User: The target is a nuclear transport factor 2 family protein from Alphaproteobacteria.

Target sequence: MRAEEYEARLRDAMLRGAVTELDELLSDDLIFTNQDGMRLSKSDDLAAHASGMLKIHTLDNCGAPEFRHLADATVVRIETEVTGSFDGQPFSGFFAYTRIWHREDERWKIIAGHCSPVTSGR

Starting minibinder: MSREQRELEAAYAPEIRAWLADVRAAGFRVRLRLVVVEVHRKSEGGEVEVDVIFARVTNPRTGRSIVFILGPETTAAELYRVFARFAR

This is the structural model for those sequences.
């Protein structure tokens, strides 16, 4: 699996709010923990994008991503500087993401993810 | 509270409705918004419609707000934990 290509597809889809592409990249069994500690499913994430409540304006990687390749999974860790708005309220910050891409038949999909805020500039 | 808001609340499980009541009892304002999204599900053999409800919780004293996503797998325990942190 070319993890960099899948991560680039994800980044582009998030910036565009591209629900159809996100639907293809996310597993039906997705477990995501957001920055507030809430557990979200695939449909929760898609609804935030589809409604326009979540808008991501910039999504800039901070440093090199880390990959751990397993038999049917690839773990990604990346730090990102994000700006956007949620329900019309602007936000910005630095976030550490851990994502697990899992092989599902002939496709790779994110089955798990976690987002934690990090101290600004550190 | 509008008729639309009351109708949305009536659709929730009792423990989620209890959480909404507790949030209001603590002095916070709640506004609900329904979003219907189509998701491709392999187990369903195609596209399915899923209802997701956003609950904007606002502290009227400060104007600070947070949006809770009330999806099919959301638990009341998670809601209480996140709200307790927000309300500090």
């Amino acid at each position: 699996m070319r993890a960099e290509e899948y991560e680039a597809r994800l980044r582009d889809a998030m910036l565009r709010g591209a629900v159809t592409e996100l639907d293809e990249l996310l597993s039906d069994d997705l477990i995501f923990t957001n920055q507030d500690g809430m557990r979200l499913s695939k449909s929760d994430d898609l609804a935030a994008h589809a409604s326009g409540m979540l808008k991501i304006h910039t999504l800039d990687n901070c440093g090199a991503p880390e990959f751990r390749h397993l038999a049917d999974a690839t773990v990604v860790r990346i730090e990102t500087e994000v700006t956007g708005s949620f329900d019309g309220q602007p936000f910005s910050g630095f976030f550490a993401y851990t994502r697990i891409w899992h092989r599902e038949d002939e496709r790779w999909k994110i089955i798990a993810g976690h987002c934690s805020p990090v101290t600004s500039g550190r | 509270m509008s008729r639309e808001q009351r109708e949305l609340e009536a659709a929730y499980a009792p423990e989620i409705r209890a959480w909404l009541a507790d949030v209001r009892a603590a002095g916070f304002r709640v506004r609900l918004r329904l979003v219907v999204v189509e998701v491709h599900r392999k187990s369903e053999g195609g596209e399915v419609e899923v209802d997701v409800i956003f609950a904007r919780v606002t502290n009227p004293r400060t104007g600070r707000s947070i949006v809770f996503i009330l999806g099919p797998e959301t638990t009341a325990a998670e809601l209480y934990r996140v709200f307790a942190r927000f309300a500090r």

Expert: All structures and binding outcomes here are computed predictions, not measurements.

User: Does mutating the binder's arginine 41 to tyrosine and glutamate 73 to methionine leave its affinity intact?

Expert: No, predicted affinity actually increases, making this the current lead. Tyr41 rests against the target's Asp28, as the arginine did. Position 73 trades a salt bridge with target Arg39 for a backbone hydrogen bond to it and packing against Arg39 and Ser41. Methionine's flexible, nonpolar chain may suit that surface, though either mutation could be responsible.

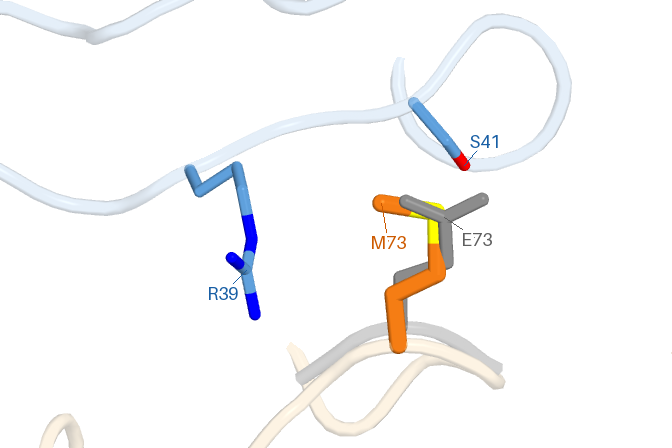
Glutamate 73 to methionine beside target Arg39 and Ser41, with the old side chain gray, the new one orange and target residues blue. These views use one predicted model apiece and draw its polar contacts as dashes; only those that persist from model to model count as bonds in the text.

User: Should I expect arginine 31 to valine and tyrosine 41 to histidine to leave binding intact, or change it?

Expert: Expect a large change for the worse. His41 still touches target Asp28 and adds a hydrogen bond, but Val31 loses the arginine's salt bridge to target Asp87 with nothing in return, a plausible cause.

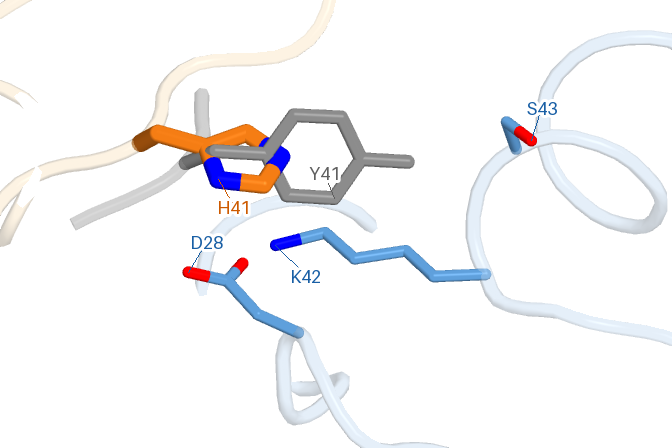
Tyrosine 41 to histidine, with target Asp28, Lys42 and Ser43.

User: Could serine 65 to alanine and isoleucine 69 to proline boost binding?

Expert: Yes, they boost predicted binding, and both join the current lead. Ala65 settles against target Gln89, which the serine only grazed, while Pro69 keeps the isoleucine's contacts with target Leu40 and Asp44. The binder's Arg33 also exchanges a hydrogen bond to target Ser51 for a salt bridge with Asp87. A closer fit or proline's stiffer backbone may help.

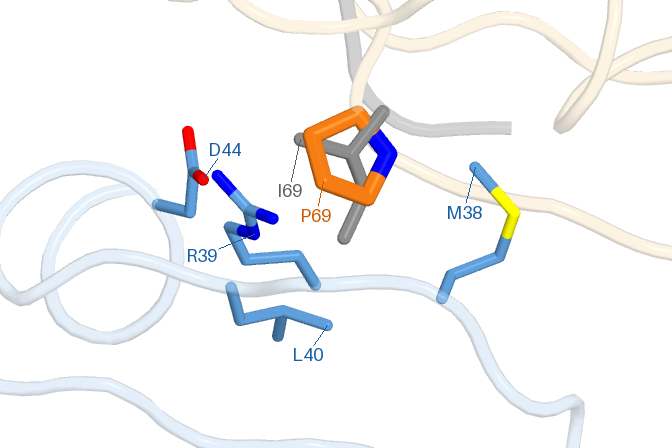
Isoleucine 69 to proline, with target Met38, Arg39, Leu40 and Asp44.

User: Does binding survive lysine 42 to tyrosine and arginine 56 to phenylalanine intact?

Expert: No, it is predicted to weaken. Tyr42 lies against target Lys109, and Phe56 against target Met53, Phe86 and Asp87, but the old salt bridges to Asp105 and Asp87 disappear. Aromatic packing seems a poor substitute for positive charge beside these acidic residues.

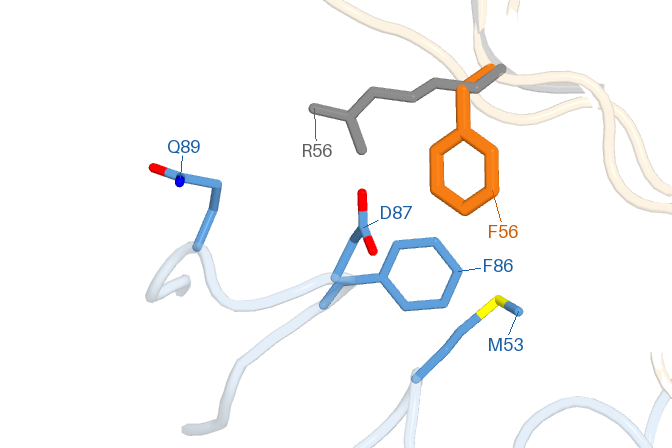
Arginine 56 to phenylalanine, with target Met53, Phe86, Asp87 and Gln89.

User: Do phenylalanine 54 to glutamine and phenylalanine 68 to glycine leave affinity intact?

Expert: No, predicted affinity drops sharply. In the current lead, Phe54 covers target Ala47, Ala48 and Met53, and Phe68 meets target Met38. The variant cannot be placed reliably, so its contacts are unknown. Removing both rings probably costs hydrophobic packing, and glycine may loosen its strand.

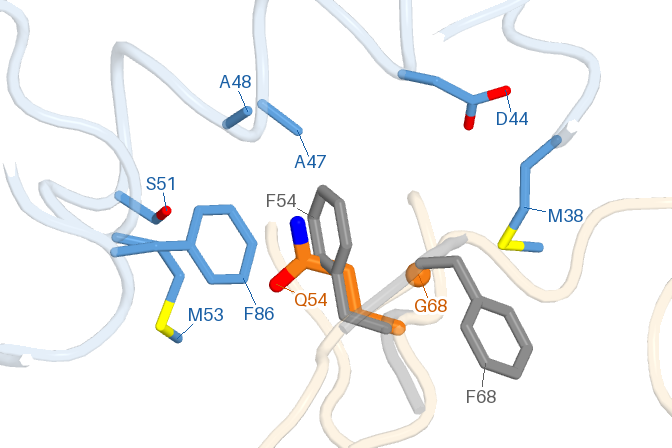
Phenylalanine 54 to glutamine and phenylalanine 68 to glycine, with target Met38, Ala47, Ala48 and Met53.

User: Should I expect serine 43 to asparagine and phenylalanine 54 to methionine to preserve binding, or change it?

Expert: Change it, for the worse, according to the prediction. Binder position 43 only brushes target Asp28 either way, and Met54 reaches the same target residues as the ring: Ala47, Ala48 and Met53. The contacts don't explain the decline, though a rigid ring may fill that patch better.

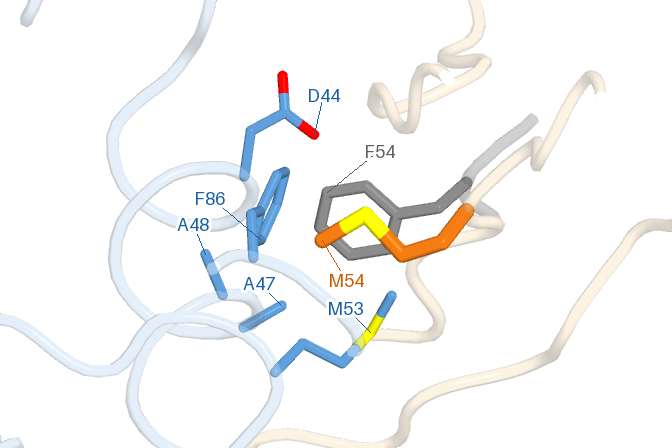
Phenylalanine 54 to methionine, with target Ala47, Ala48, Met53 and Phe86.

User: Could arginine 33 to glutamine and valine 52 to methionine strengthen binding?

Expert: No, they greatly reduce predicted binding, leaving no trustworthy model of the complex. Arg33 had touched target Met53 and paired with Asp87, while Val52 sat against target Ser43, Asp44 and Ala47. Glutamine lacks the charge, and methionine may be too long to fit against that helix.

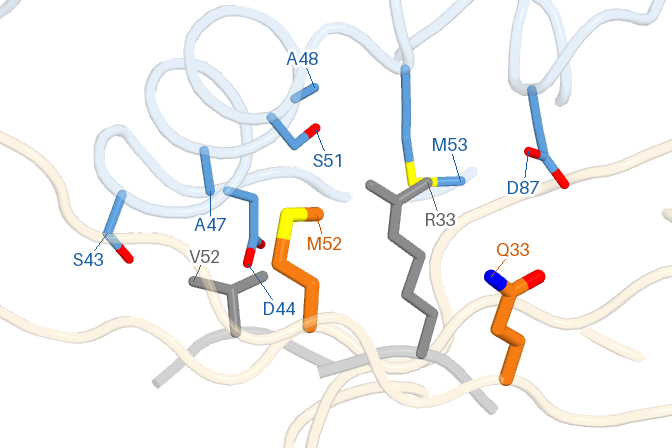
Valine 52 to methionine and arginine 33 to glutamine, with target Ser43, Asp44, Ala47, Met53 and Asp87.

User: Does binding survive lysine 42 to phenylalanine and phenylalanine 54 to leucine?

Expert: No, modelled binding weakens greatly. Phe42 keeps the backbone hydrogen bond to target Asp28 but loses the salt bridge to Asp105. Leu54 only skims target Ala47, Ser51 and Met53, suggesting that hydrophobicity without the ring's reach is insufficient.

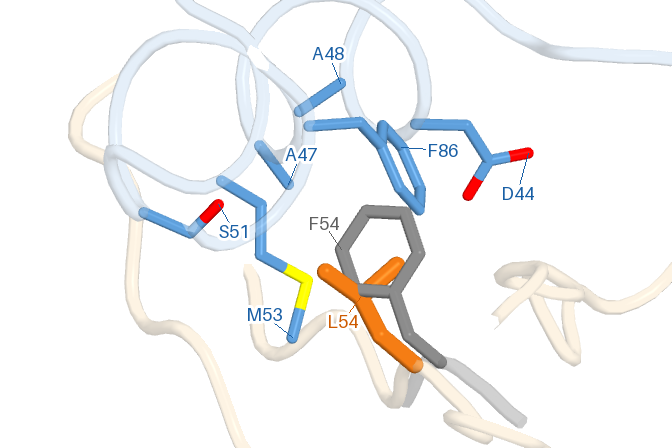
Phenylalanine 54 to leucine, with target Ala47, Ala48, Ser51 and Met53.

User: Do tyrosine 41 to lysine and valine 52 to alanine leave affinity intact?

Expert: Yes, predicted affinity is about the same, so the current lead stays. Position 41 leaves target Asp28 for a salt bridge with Asp23, while Ala52 hardly reaches the helix that valine rested on. A gain may offset a loss, or both may matter little.

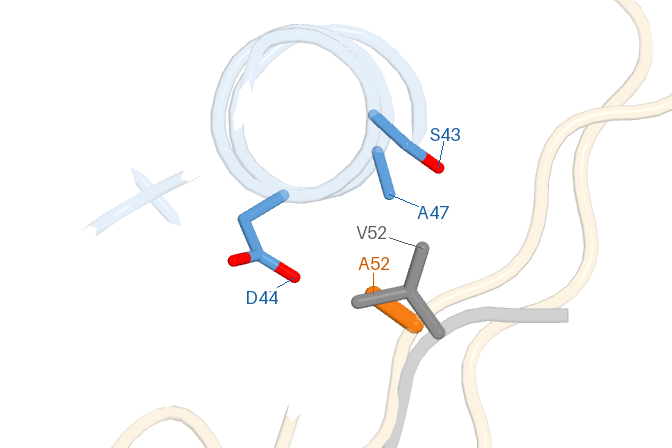
Valine 52 to alanine, with target Ser43, Asp44 and Ala47.

User: Should I expect valine 39 to asparagine and valine 67 to isoleucine to leave binding alone, or change it?

Expert: Expect it to become far worse. Ile67 retains valine's contact with target Phe86, but Asn39 gives up the packing against target Lys42, Ser43 and Leu46. Nearby, the binder's His40 and Lys42 lose their backbone hydrogen bonds to the target, so a polar residue at 39 may unseat this whole stretch.

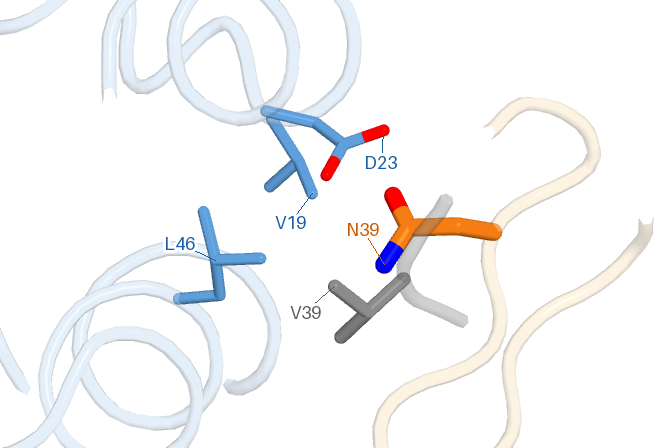
Valine 39 to asparagine, with the old binder overlaid on the new pose beside target Val19, Asp23 and Leu46.

User: Could tyrosine 12 to leucine and isoleucine 66 to arginine boost binding?

Expert: Yes, predicted binding improves, and this becomes the current lead. Position 12 has no lasting target contact before or after. Arg66 forms a salt bridge with target Asp36, where isoleucine offered only nonpolar contact. That charge match is the likelier explanation, although Leu12 could act through the binder's fold. Meanwhile, binder Arg33 switches from target Asp87 back to Ser51.

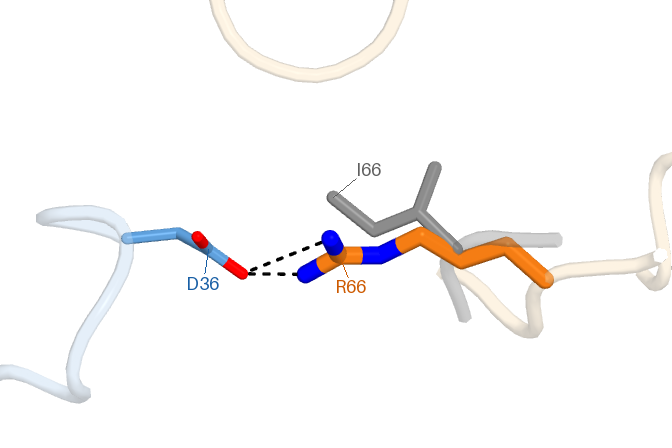
Isoleucine 66 to arginine, with target Asp36.

User: Does binding survive arginine 31 to leucine and arginine 33 to glutamate intact?

Expert: No, it weakens severely in the prediction, and the binder sits differently. Position 31 has no stable target contact in either design. Arg33 had touched target Met53 and hydrogen-bonded to the Ser51 backbone, whereas Glu33 merely grazes target Leu70. A negative charge may be unwelcome near the target's Asp87.

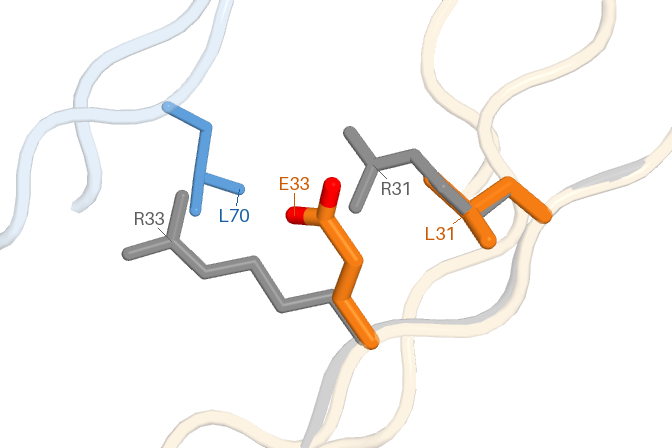
Arginine 33 to glutamate and arginine 31 to leucine, with the old binder overlaid on the new pose and target Leu70 drawn.

User: Do histidine 40 to isoleucine and tyrosine 41 to lysine leave affinity intact?

Expert: No, computed affinity drops. His40 made backbone hydrogen bonds with target Asp23 and Lys42, and Ile40 keeps only the first. Lys41 touches target Asp28 as tyrosine did, but the binder's Lys42 loses its backbone bond there. Since Lys41 was tolerated in an earlier round, suspicion falls on Ile40, without proof.

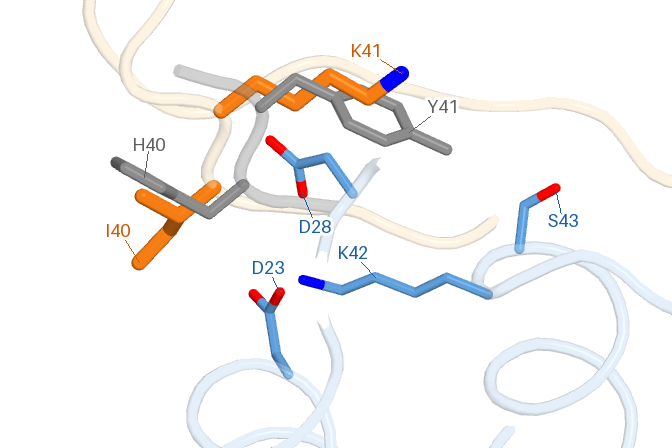
Histidine 40 to isoleucine and tyrosine 41 to lysine, with target Asp23, Asp28, Lys42 and Ser43.

User: Should I expect arginine 33 to isoleucine and valine 35 to alanine to leave binding intact, or change it?

Expert: Leave it roughly intact, by the prediction, and neither is carried forward. Ile33 loses the hydrogen bond to target Ser51 but still lies against Met53. Ala35 keeps target Ala47 while letting go of Ser51. Those Ser51 contacts appear dispensable.

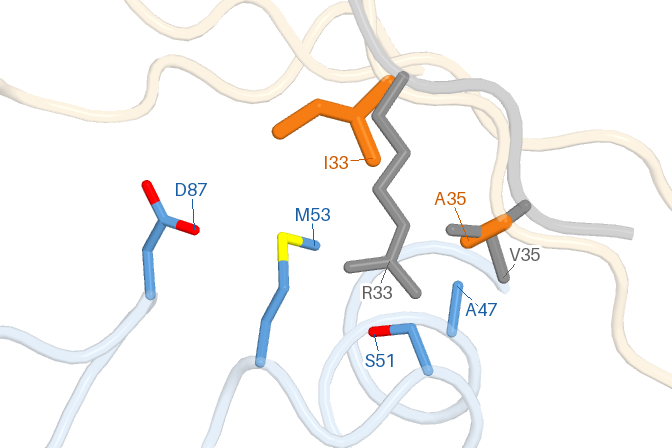
Arginine 33 to isoleucine and valine 35 to alanine, with target Ala47, Ser51, Met53 and Asp87.

User: Could arginine 33 to asparagine and arginine 56 to histidine improve binding?

Expert: No, they are predicted to reduce it. Asn33 loses the bond to target Ser51 and scarcely reaches Met53. His56 still hydrogen-bonds to target Asp87 but lacks arginine's salt bridge. Shorter reach and lost charge may both contribute.

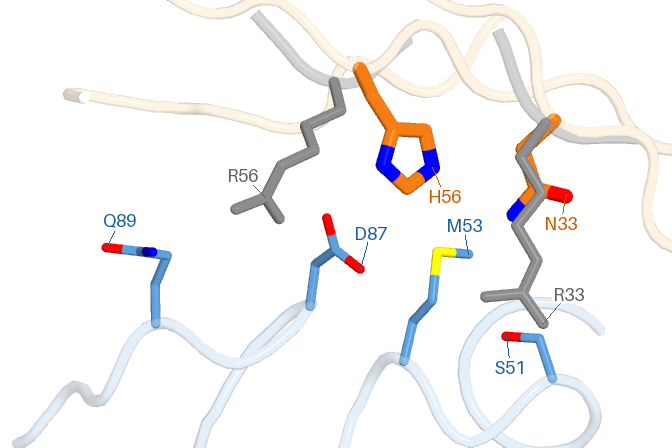
Arginine 56 to histidine and arginine 33 to asparagine, with target Ser51, Met53, Asp87 and Gln89.

User: Does binding survive valine 39 to threonine and glutamate 78 to tyrosine?

Expert: No, predicted binding falls steeply. Thr39 hydrogen-bonds to target Asp23 but, despite its valine-like shape, abandons target Lys42, Ser43 and Leu46. Tyr78 leans on target Arg39 without glutamate's salt bridge or hydrogen bond. Either loss could account for the result.

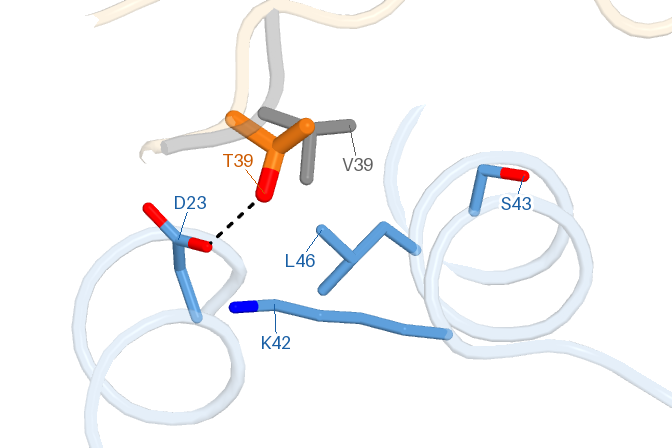
Valine 39 to threonine, with target Asp23, Lys42, Ser43 and Leu46.

User: Do lysine 42 to phenylalanine and glutamate 78 to lysine leave affinity intact?

Expert: No, modelled affinity drops a long way. Phe42 touches target Lys109 but forfeits the salt bridge to Asp105. Lys78 hydrogen-bonds to the backbone of target Gly37 instead of pairing with Arg39, which it may repel. The new contacts apparently cannot replace the broken charge pairs.

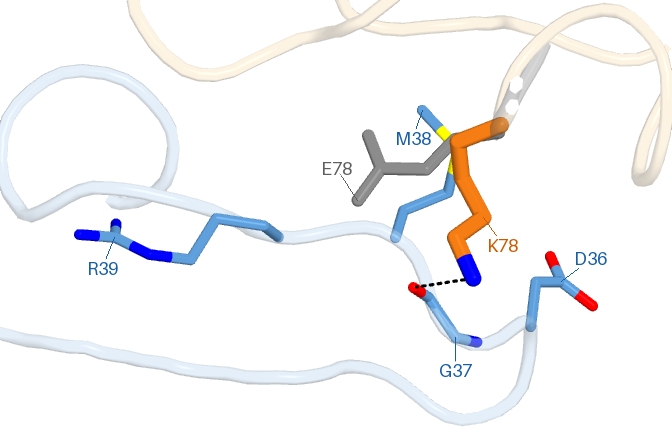
Glutamate 78 to lysine, with target Asp36, Gly37, Met38 and Arg39.

User: Should I expect arginine 56 to tyrosine and threonine 74 to leucine to preserve binding, or change it?

Expert: Expect much worse binding, with no dependable placement from which to read new contacts. Arg56 had held target Asp87 through a salt bridge and a hydrogen bond, while Thr74 only brushed target Met38 and Arg39. Losing the arginine would fit the other rounds at 56, though Leu74 may contribute.

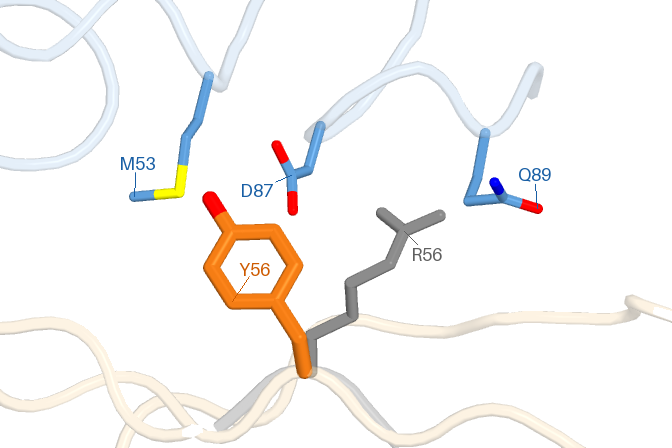
Arginine 56 to tyrosine, with the variant overlaid on the earlier design's pose beside target Met53, Asp87 and Gln89.

User: Which design comes out best overall?

Expert: The lead from round eleven, which is predicted to bind far better than the start. It carries tyrosine 12 to leucine, arginine 41 to tyrosine, serine 65 to alanine, isoleucine 66 to arginine, isoleucine 69 to proline and glutamate 73 to methionine.

Final sequence: MSREQRELEAALAPEIRAWLADVRAAGFRVRLRLVVVEVHYKSEGGEVEVDVIFARVTNPRTGRARVFPLGPMTTAAELYRVFARFAR

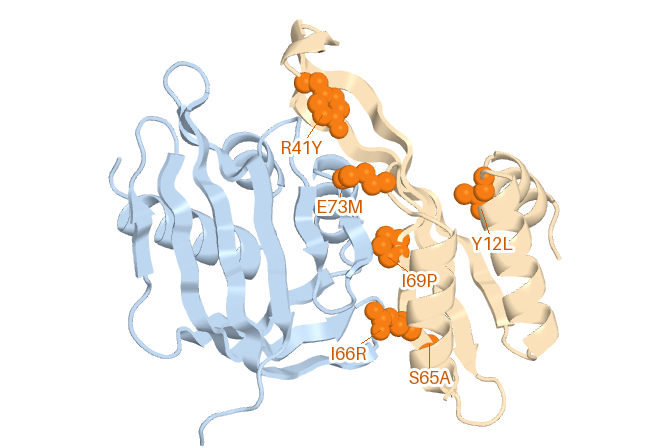
The final complex, with the target pale blue, the binder pale orange and side chains that differ from the start as orange spheres.

User: What does this target want from a binder?

Expert: The predictions favor nonpolar strand residues against the target's helix, surrounded by matched charges. Because the mutations come in pairs, each position's role is an inference. The packing appears to rest on an aromatic ring at binder position 54, over target Ala47, Ala48 and Met53, and on valine at 39, beside the backbone hydrogen bonds of binder His40. The favored charge pairs are binder Lys42 with target Asp105, binder Arg56 with target Asp87, binder Arg66 with target Asp36, and binder Glu78 with target Arg39.

The binder's Tyr41 with Met73, and Ala65 with Pro69, also accompany predicted gains. Position 33 accepts arginine or isoleucine, both of which reach target Met53, and 35 and 52 tolerate alanine. The predictions disfavor polar residues at 39, replacing the ring at 54, short polar or acidic residues at 33, and trading the salt bridges at 42, 56 or 78 for aromatic bulk.